Client: The target is a bacterial DUF1064 domain-containing protein: MSKYFNVKTELHGVTFASQKEAGRYQELLWMQRAGFVRNIELQPRYDLVVNGKKCGFYKADFRYEDAKTGNAVVEDVKNENTRTAVFALKKKLVKALYDIDIVEVY

The starting minibinder is: SEEGRYERDLAIAEKLVKLMIEFIMNDDLKSERRLVREMRKYSREDRERLVRMVDPRVVPVMLEDIPYMEGVIAELDATGEDGQ

Folding the sequences together gives this model.
């Protein structure tokens, strides 16, 4: 077994693939109690439909509403490692299809 | 015929888009090599025209010059094949 296994973490009855993801969820819950965000959604899915055909899907870590602006925020929790060229393409694709700017959370 | 050429162009365009999405979703060298091999058959201008036939929204993604892809292009030119 590699020491690089992500440690599954349960928080409020939800199991996350890593401690970072669980930690971010806790932060979002605090922000929600404080009135900064609302409608926190876990693992939102975005179908990648091109020319009427589903070509796959993208699953983010979180989506919520910024309470001040009403805008949706979509987040991916990332490790500190270098931002990959593939992730940059994924962001551009999701922006092109859904007009969403994915927020990277480290 | 023009109809036949249109259908062939549409098929090429759909293949390019599908290969790009496969690369983005799988994020592995095999899918990237398949994408680059197909992309390199066509000029940037032709790829733009073809992808726009399918979905203009993804044109900027398909035309993105990513240093990672340039590295794979150079690698493929140097070796000539994937699967090495």
């Amino acid at each position: 077994m590699s020491k690089y296994f992500n440690v599954k973490t349960e928080l409020h009855g939800v199991t996350f693939a890593s401690q970072k993801e669980a930690g971010r969820y806790q932060e979002l819950l605090w922000m929600q109690r404080a009135g900064f965000v609302r409608n926190i959604e876990l693992q939102p899915r975005y179908d990648l439909v091109v020319n009427g055909k589903k070509c796959g899907f993208y699953k983010a870590d979180f989506r919520y509403e910024d309470a001040k602006t009403g805008n949706a925020v979509v987040e991916d929790v990332k490790n500190e490692n270098t931002r990959t060229a593939v992730f940059a393409l994924k962001k551009k694709l999701v922006k092109a299809l859904y007009d969403i700017d994915i927020v990277e959370v480290y | 015929s023009e109809e036949g050429r249109y259908e062939r162009d549409l098929a090429i365009a759909e293949k390019l888009v599908k290969l790009m999405i496969e690369f983005i979703m799988n994020d592995d060298l095999k899918s990237e090599r398949r994408l680059v091999r197909e992309m390199r058959k066509y000029s940037r201008e032709d790829r733009e025209r073809l992808v726009r036939m399918v979905d203009p929204r993804v044109v900027p993604v398909m035309l993105e010059d990513i240093p990672y892809m340039e590295g794979v292009i150079a690698e493929l030119d140097a070796t000539g094949e994937d699967g090495q």

Consultant: Every structure and outcome here is computed, and none is confirmed by experiment.

Client: What happens with the binder's valine 58 to isoleucine?

Consultant: It is predicted to be harmless, without a gain. Val58, in helix 4, only grazes the target's Val50, Leu93 and Leu97. Isoleucine rests against Val50, but the binder's Glu14 loses its polar contacts, so the changes may cancel. The starting design remains the incumbent.

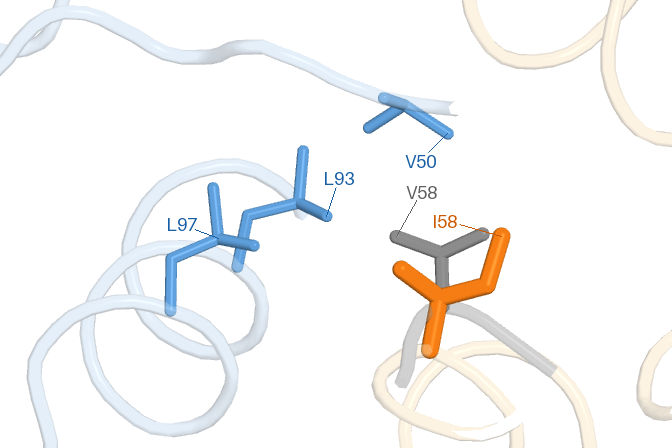
Valine 58 to isoleucine near Val50, Leu93 and Leu97, with the old side chain gray, the new one orange and target residues blue. Only one of the repeated predictions is pictured each time, with dashes for its possible hydrogen bonds; only those that persist from model to model count as bonds in the text.

Client: And aspartate 55 to arginine?

Consultant: That variant comes out far behind in the prediction. This loop aspartate lies against the target's Val50, and with arginine the binder has no reliable placement. A long, positive side chain may suit this spot poorly.

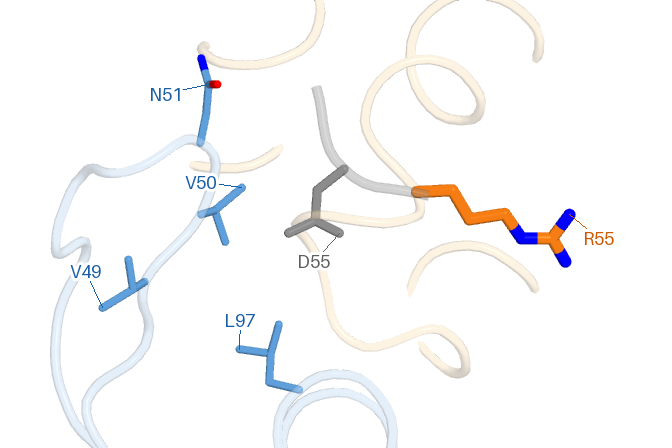
Aspartate 55 to arginine, overlaid on the earlier pose, near the target's Val50 and Asn51.

Client: What about isoleucine 66 to lysine?

Consultant: The prediction is level, so the incumbent stays. Neither side chain at this helix 4 position keeps contact with the target, which probably explains the tolerance.

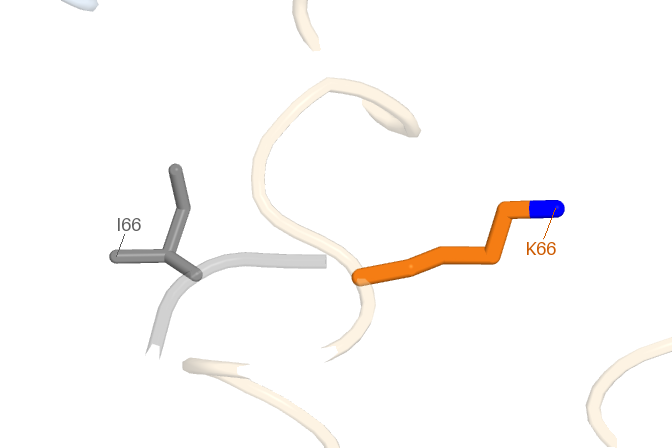
Isoleucine 66 to lysine, with the old binder overlaid on the new pose and no target residue close enough to draw.

Client: How does glutamate 64 to asparagine fare?

Consultant: It is less likely to bind, by the model. From helix 4, Glu64 touches the target's Leu89 and Lys92 and forms a salt bridge with that lysine. Shorter, uncharged asparagine holds neither contact, suggesting that reach and charge matter here.

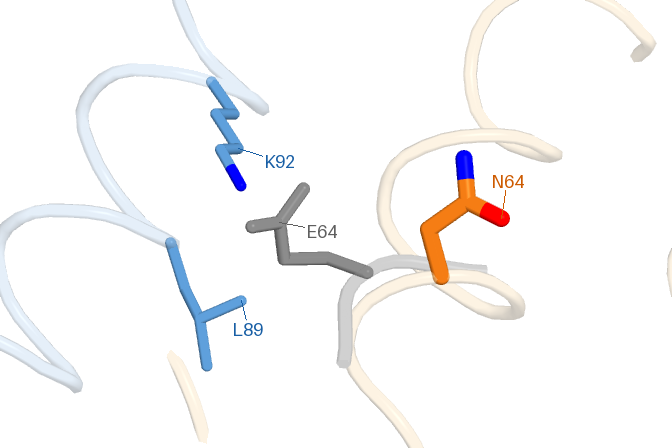
Glutamate 64 to asparagine beside the target's Leu89 and Lys92.

Client: And isoleucine 24 to threonine?

Consultant: This comes out ahead in the prediction and becomes the incumbent. Both side chains, in helix 1, meet the target's Leu89, Lys90 and Leu93, so their own contacts don't explain the gain. The smaller residue may let its neighbors settle differently: the binder's Met25 now reaches the target's Tyr58 and Leu93, and its Lys18 reaches Cys55.

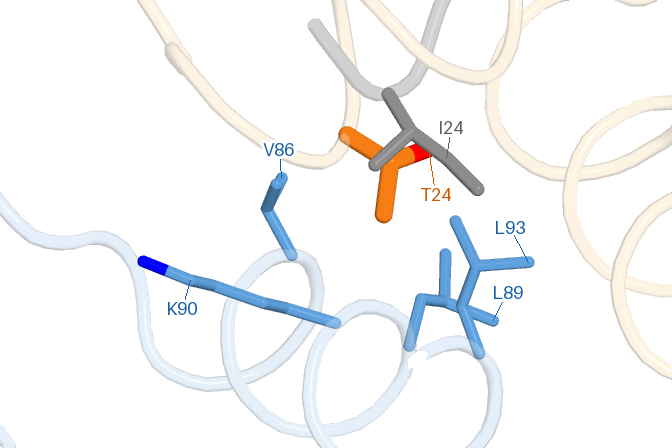
Isoleucine 24 to threonine among the target's Leu89, Lys90 and Leu93.

Client: What does glutamate 14 to leucine do?

Consultant: It is predicted to be helpful, and joins Thr24 in the incumbent. Glu14, in helix 1, makes a salt bridge with the target's Lys53, whereas leucine nestles against Asn51 and Lys53. The binder's Met62 also gains contact with the target's Leu93. Nonpolar packing may be worth more here than a charge pair that competes with water.

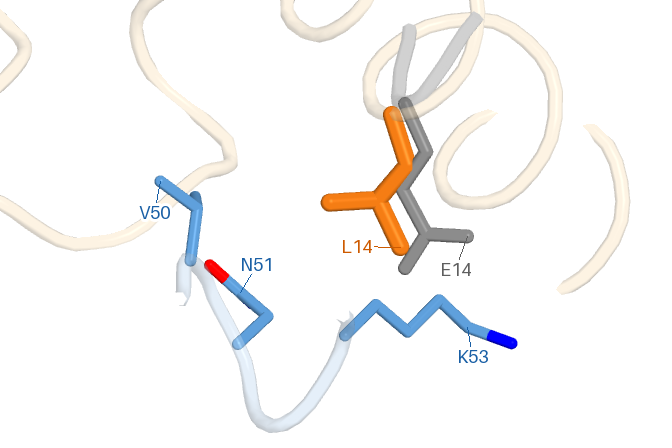
Glutamate 14 to leucine near the target's Val50, Asn51 and Lys53.

Client: What about methionine 25 to glutamine?

Consultant: By the model, it is much less likely to bind, and no dependable pose emerges. Met25, in helix 1, sits among the target's Leu48, Tyr58, Lys90 and Leu93. Glutamine is similar in length, but its polar amide probably suits those largely hydrophobic surroundings badly.

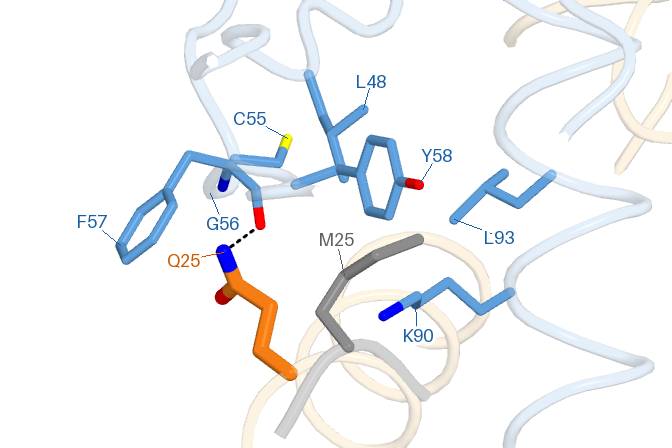
Methionine 25 to glutamine among the target's Leu48, Tyr58, Lys90 and Leu93.

Client: And glutamate 64 to tryptophan?

Consultant: That is predicted to be very harmful, leaving the binder's position uncertain. Tryptophan cannot supply glutamate's salt bridge to the target's Lys92, and its bulk may crowd Leu89. As with asparagine, losing the negative charge is a plausible cost.

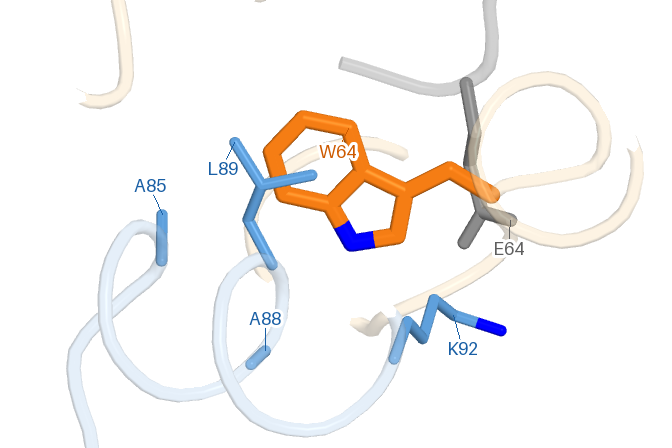
Glutamate 64 to tryptophan beside the target's Leu89 and Lys92.

Client: How about methionine 25 to asparagine?

Consultant: The variant falls far behind in the prediction. Asparagine only brushes the target's Tyr58, Lys59 and Lys90, giving up methionine's contacts with Leu48 and Leu93, and the binder shifts. Both amides fare poorly, which suggests that this site needs a hydrophobic side chain.

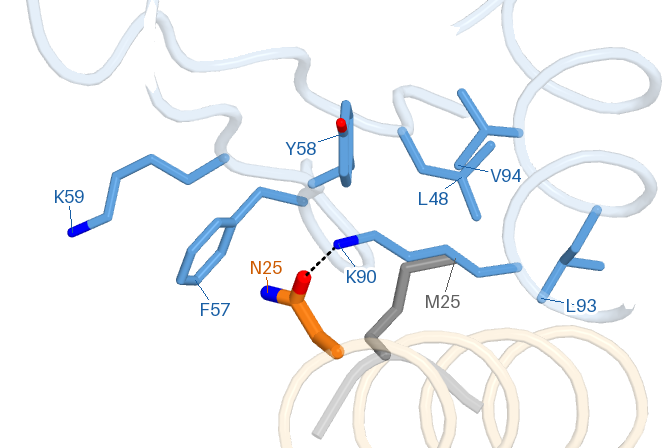
Methionine 25 to asparagine near the target's Leu48, Tyr58, Lys59, Lys90 and Leu93.

Client: What comes of arginine 57 to lysine?

Consultant: The model sees little difference, and the incumbent stands. Arg57, in helix 4, just skims the target's Val49, Ala96 and Leu97, while lysine skims only Ala96. The charge is preserved, and such light contacts probably contribute little.

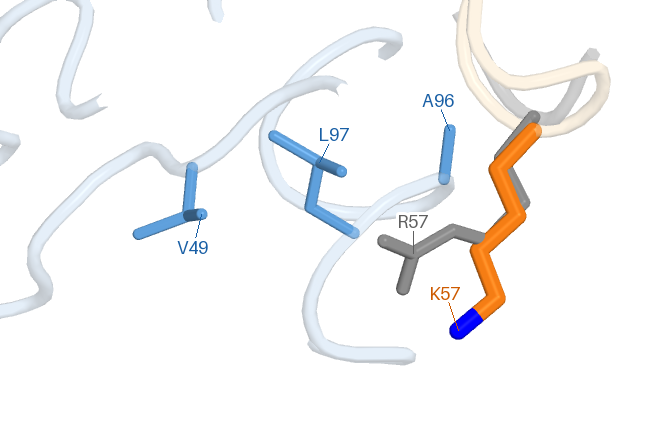
Arginine 57 to lysine near the target's Val49, Ala96 and Leu97.

Client: And aspartate 65 to methionine?

Consultant: This variant is more likely to bind, by the model, so Met65 is carried forward with Leu14 and Thr24. Both residues lean from helix 4 onto the target's Leu89. The partner is unchanged, but a flexible nonpolar chain presumably suits leucine better than a carboxylate, which is costly to shield from water.

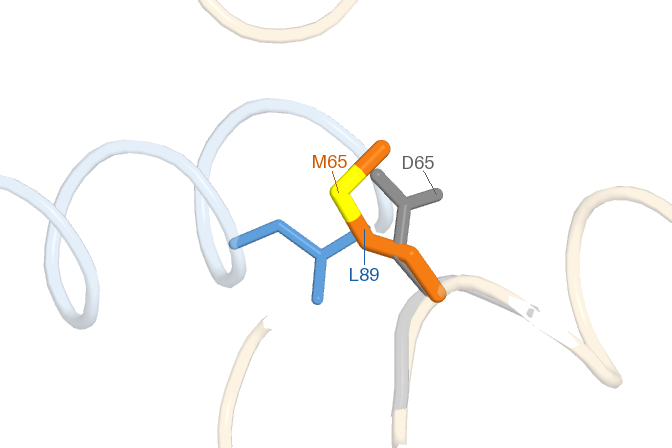
Aspartate 65 to methionine beside the target's Leu89.

Client: What about arginine 47 to threonine?

Consultant: It is neutral in the prediction and is not kept. This position in the binder's helix 3 has no lasting contact with the target before or after the replacement.

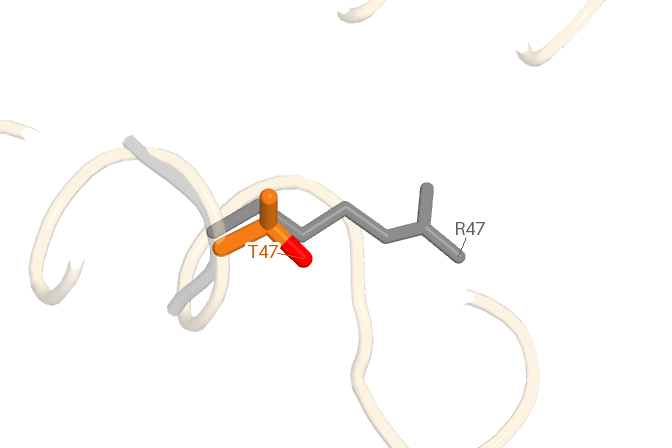
Arginine 47 to threonine, with no target residue close enough to draw.

Client: How does leucine 14 to valine compare?

Consultant: It comes out about even in the prediction, so leucine stays. In the incumbent, Leu14 touches the target's Val50 and Asn51, while valine touches Asn51 and Lys53. Either compact hydrophobic side chain seems adequate.

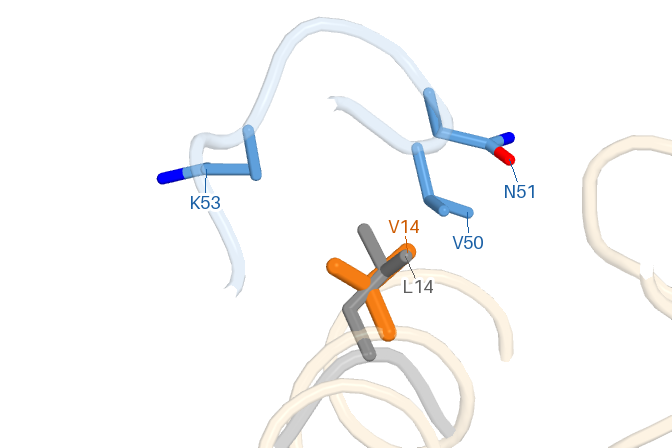
Leucine 14 to valine near the target's Val50, Asn51 and Lys53.

Client: And threonine 24 back to isoleucine?

Consultant: The reversal is predicted to be harmless but no better, and threonine remains. Isoleucine keeps the target's Leu89 and Lys90 but loses Leu93, as does the binder's Met62. Threonine's earlier advantage does not show with Leu14 and Met65 present, so it may depend on the rest of the binder.

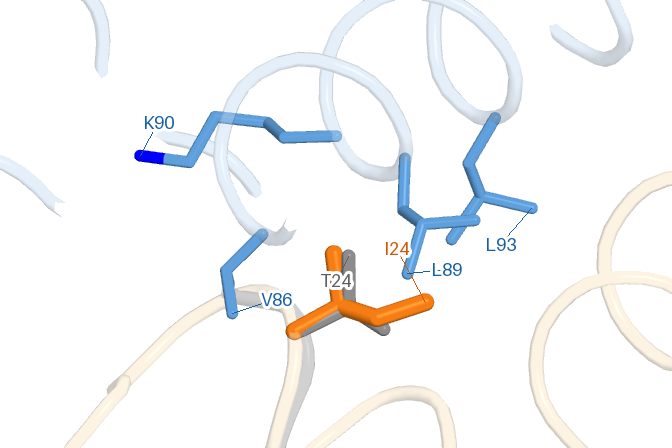
Threonine 24 to isoleucine among the target's Leu89, Lys90 and Leu93.

Client: What happens with lysine 18 to phenylalanine?

Consultant: The model predicts that it is harmful. Lys18, in helix 1, rests against the target's Cys55, and phenylalanine adds Val50 and Lys53. However, the binder's Ile21 loses the target's Leu48, and its Val58 loses Val50. The ring may gain its contacts at the expense of more useful packing nearby.

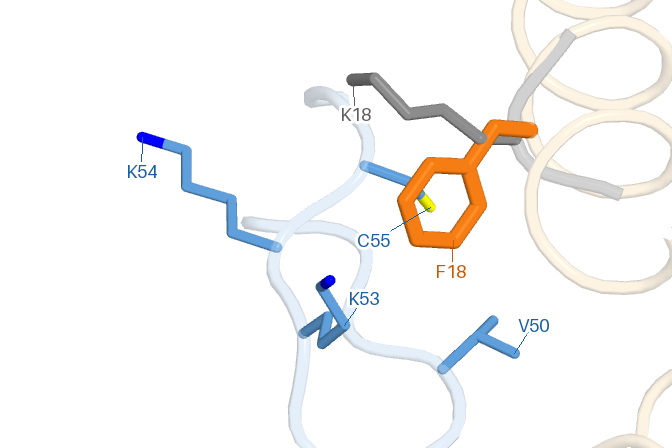
Lysine 18 to phenylalanine near the target's Val50, Lys53 and Cys55.

Client: And leucine 14 to tyrosine?

Consultant: It comes out behind in the prediction. Tyrosine trades the target's Val50 and Asn51 for Lys53. Hydrogen bonds rearrange nearby, and the binder's Ile21 and Val58 again lose Leu48 and Val50. Since leucine and valine both fit, the larger ring is the likely difficulty.

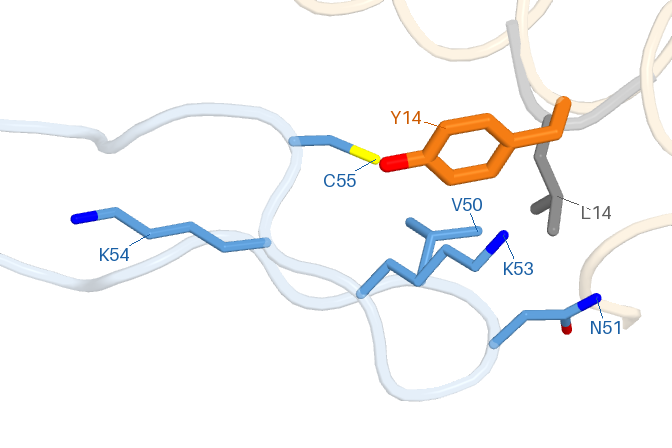
Leucine 14 to tyrosine near the target's Val50, Asn51 and Lys53.

Client: Which design is best overall?

Consultant: The incumbent with Leu14, Thr24 and Met65 finishes far ahead of the start in the prediction, with a confidently modelled interface.

Its sequence is: SEEGRYERDLAIALKLVKLMIEFTMNDDLKSERRLVREMRKYSREDRERLVRMVDPRVVPVMLEMIPYMEGVIAELDATGEDGQ

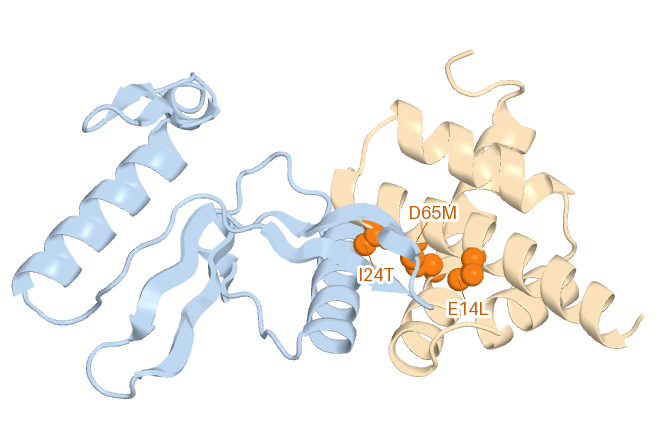
The final complex, with the target pale blue, the binder pale orange and the side chains that differ from the start as orange spheres.

Client: What does this target want from a binder?

Consultant: The predictions favor hydrophobic coverage of the target's Leu48, Val50, Tyr58, Leu89 and Leu93, supplied mainly by binder helices 1 and 4. Met25 appears central, with Ile21, Val58, Val61 and Met62 also meeting Leu93. Position 14 suits leucine or valine, position 65 favors methionine over aspartate, and position 24 accepts threonine or isoleucine.

Among charged contacts, the predictions favor keeping the binder's Glu64 against the target's Lys92. The binder's Asp27 and Glu32 also pair with the target's Arg83, though no variant tests them.

They disfavor amides at binder position 25, asparagine or tryptophan at 64, arginine at 55, and the aromatic rings tried at 14 and 18. Replacements at 47 and 66, which lack steady target contact, make little predicted difference.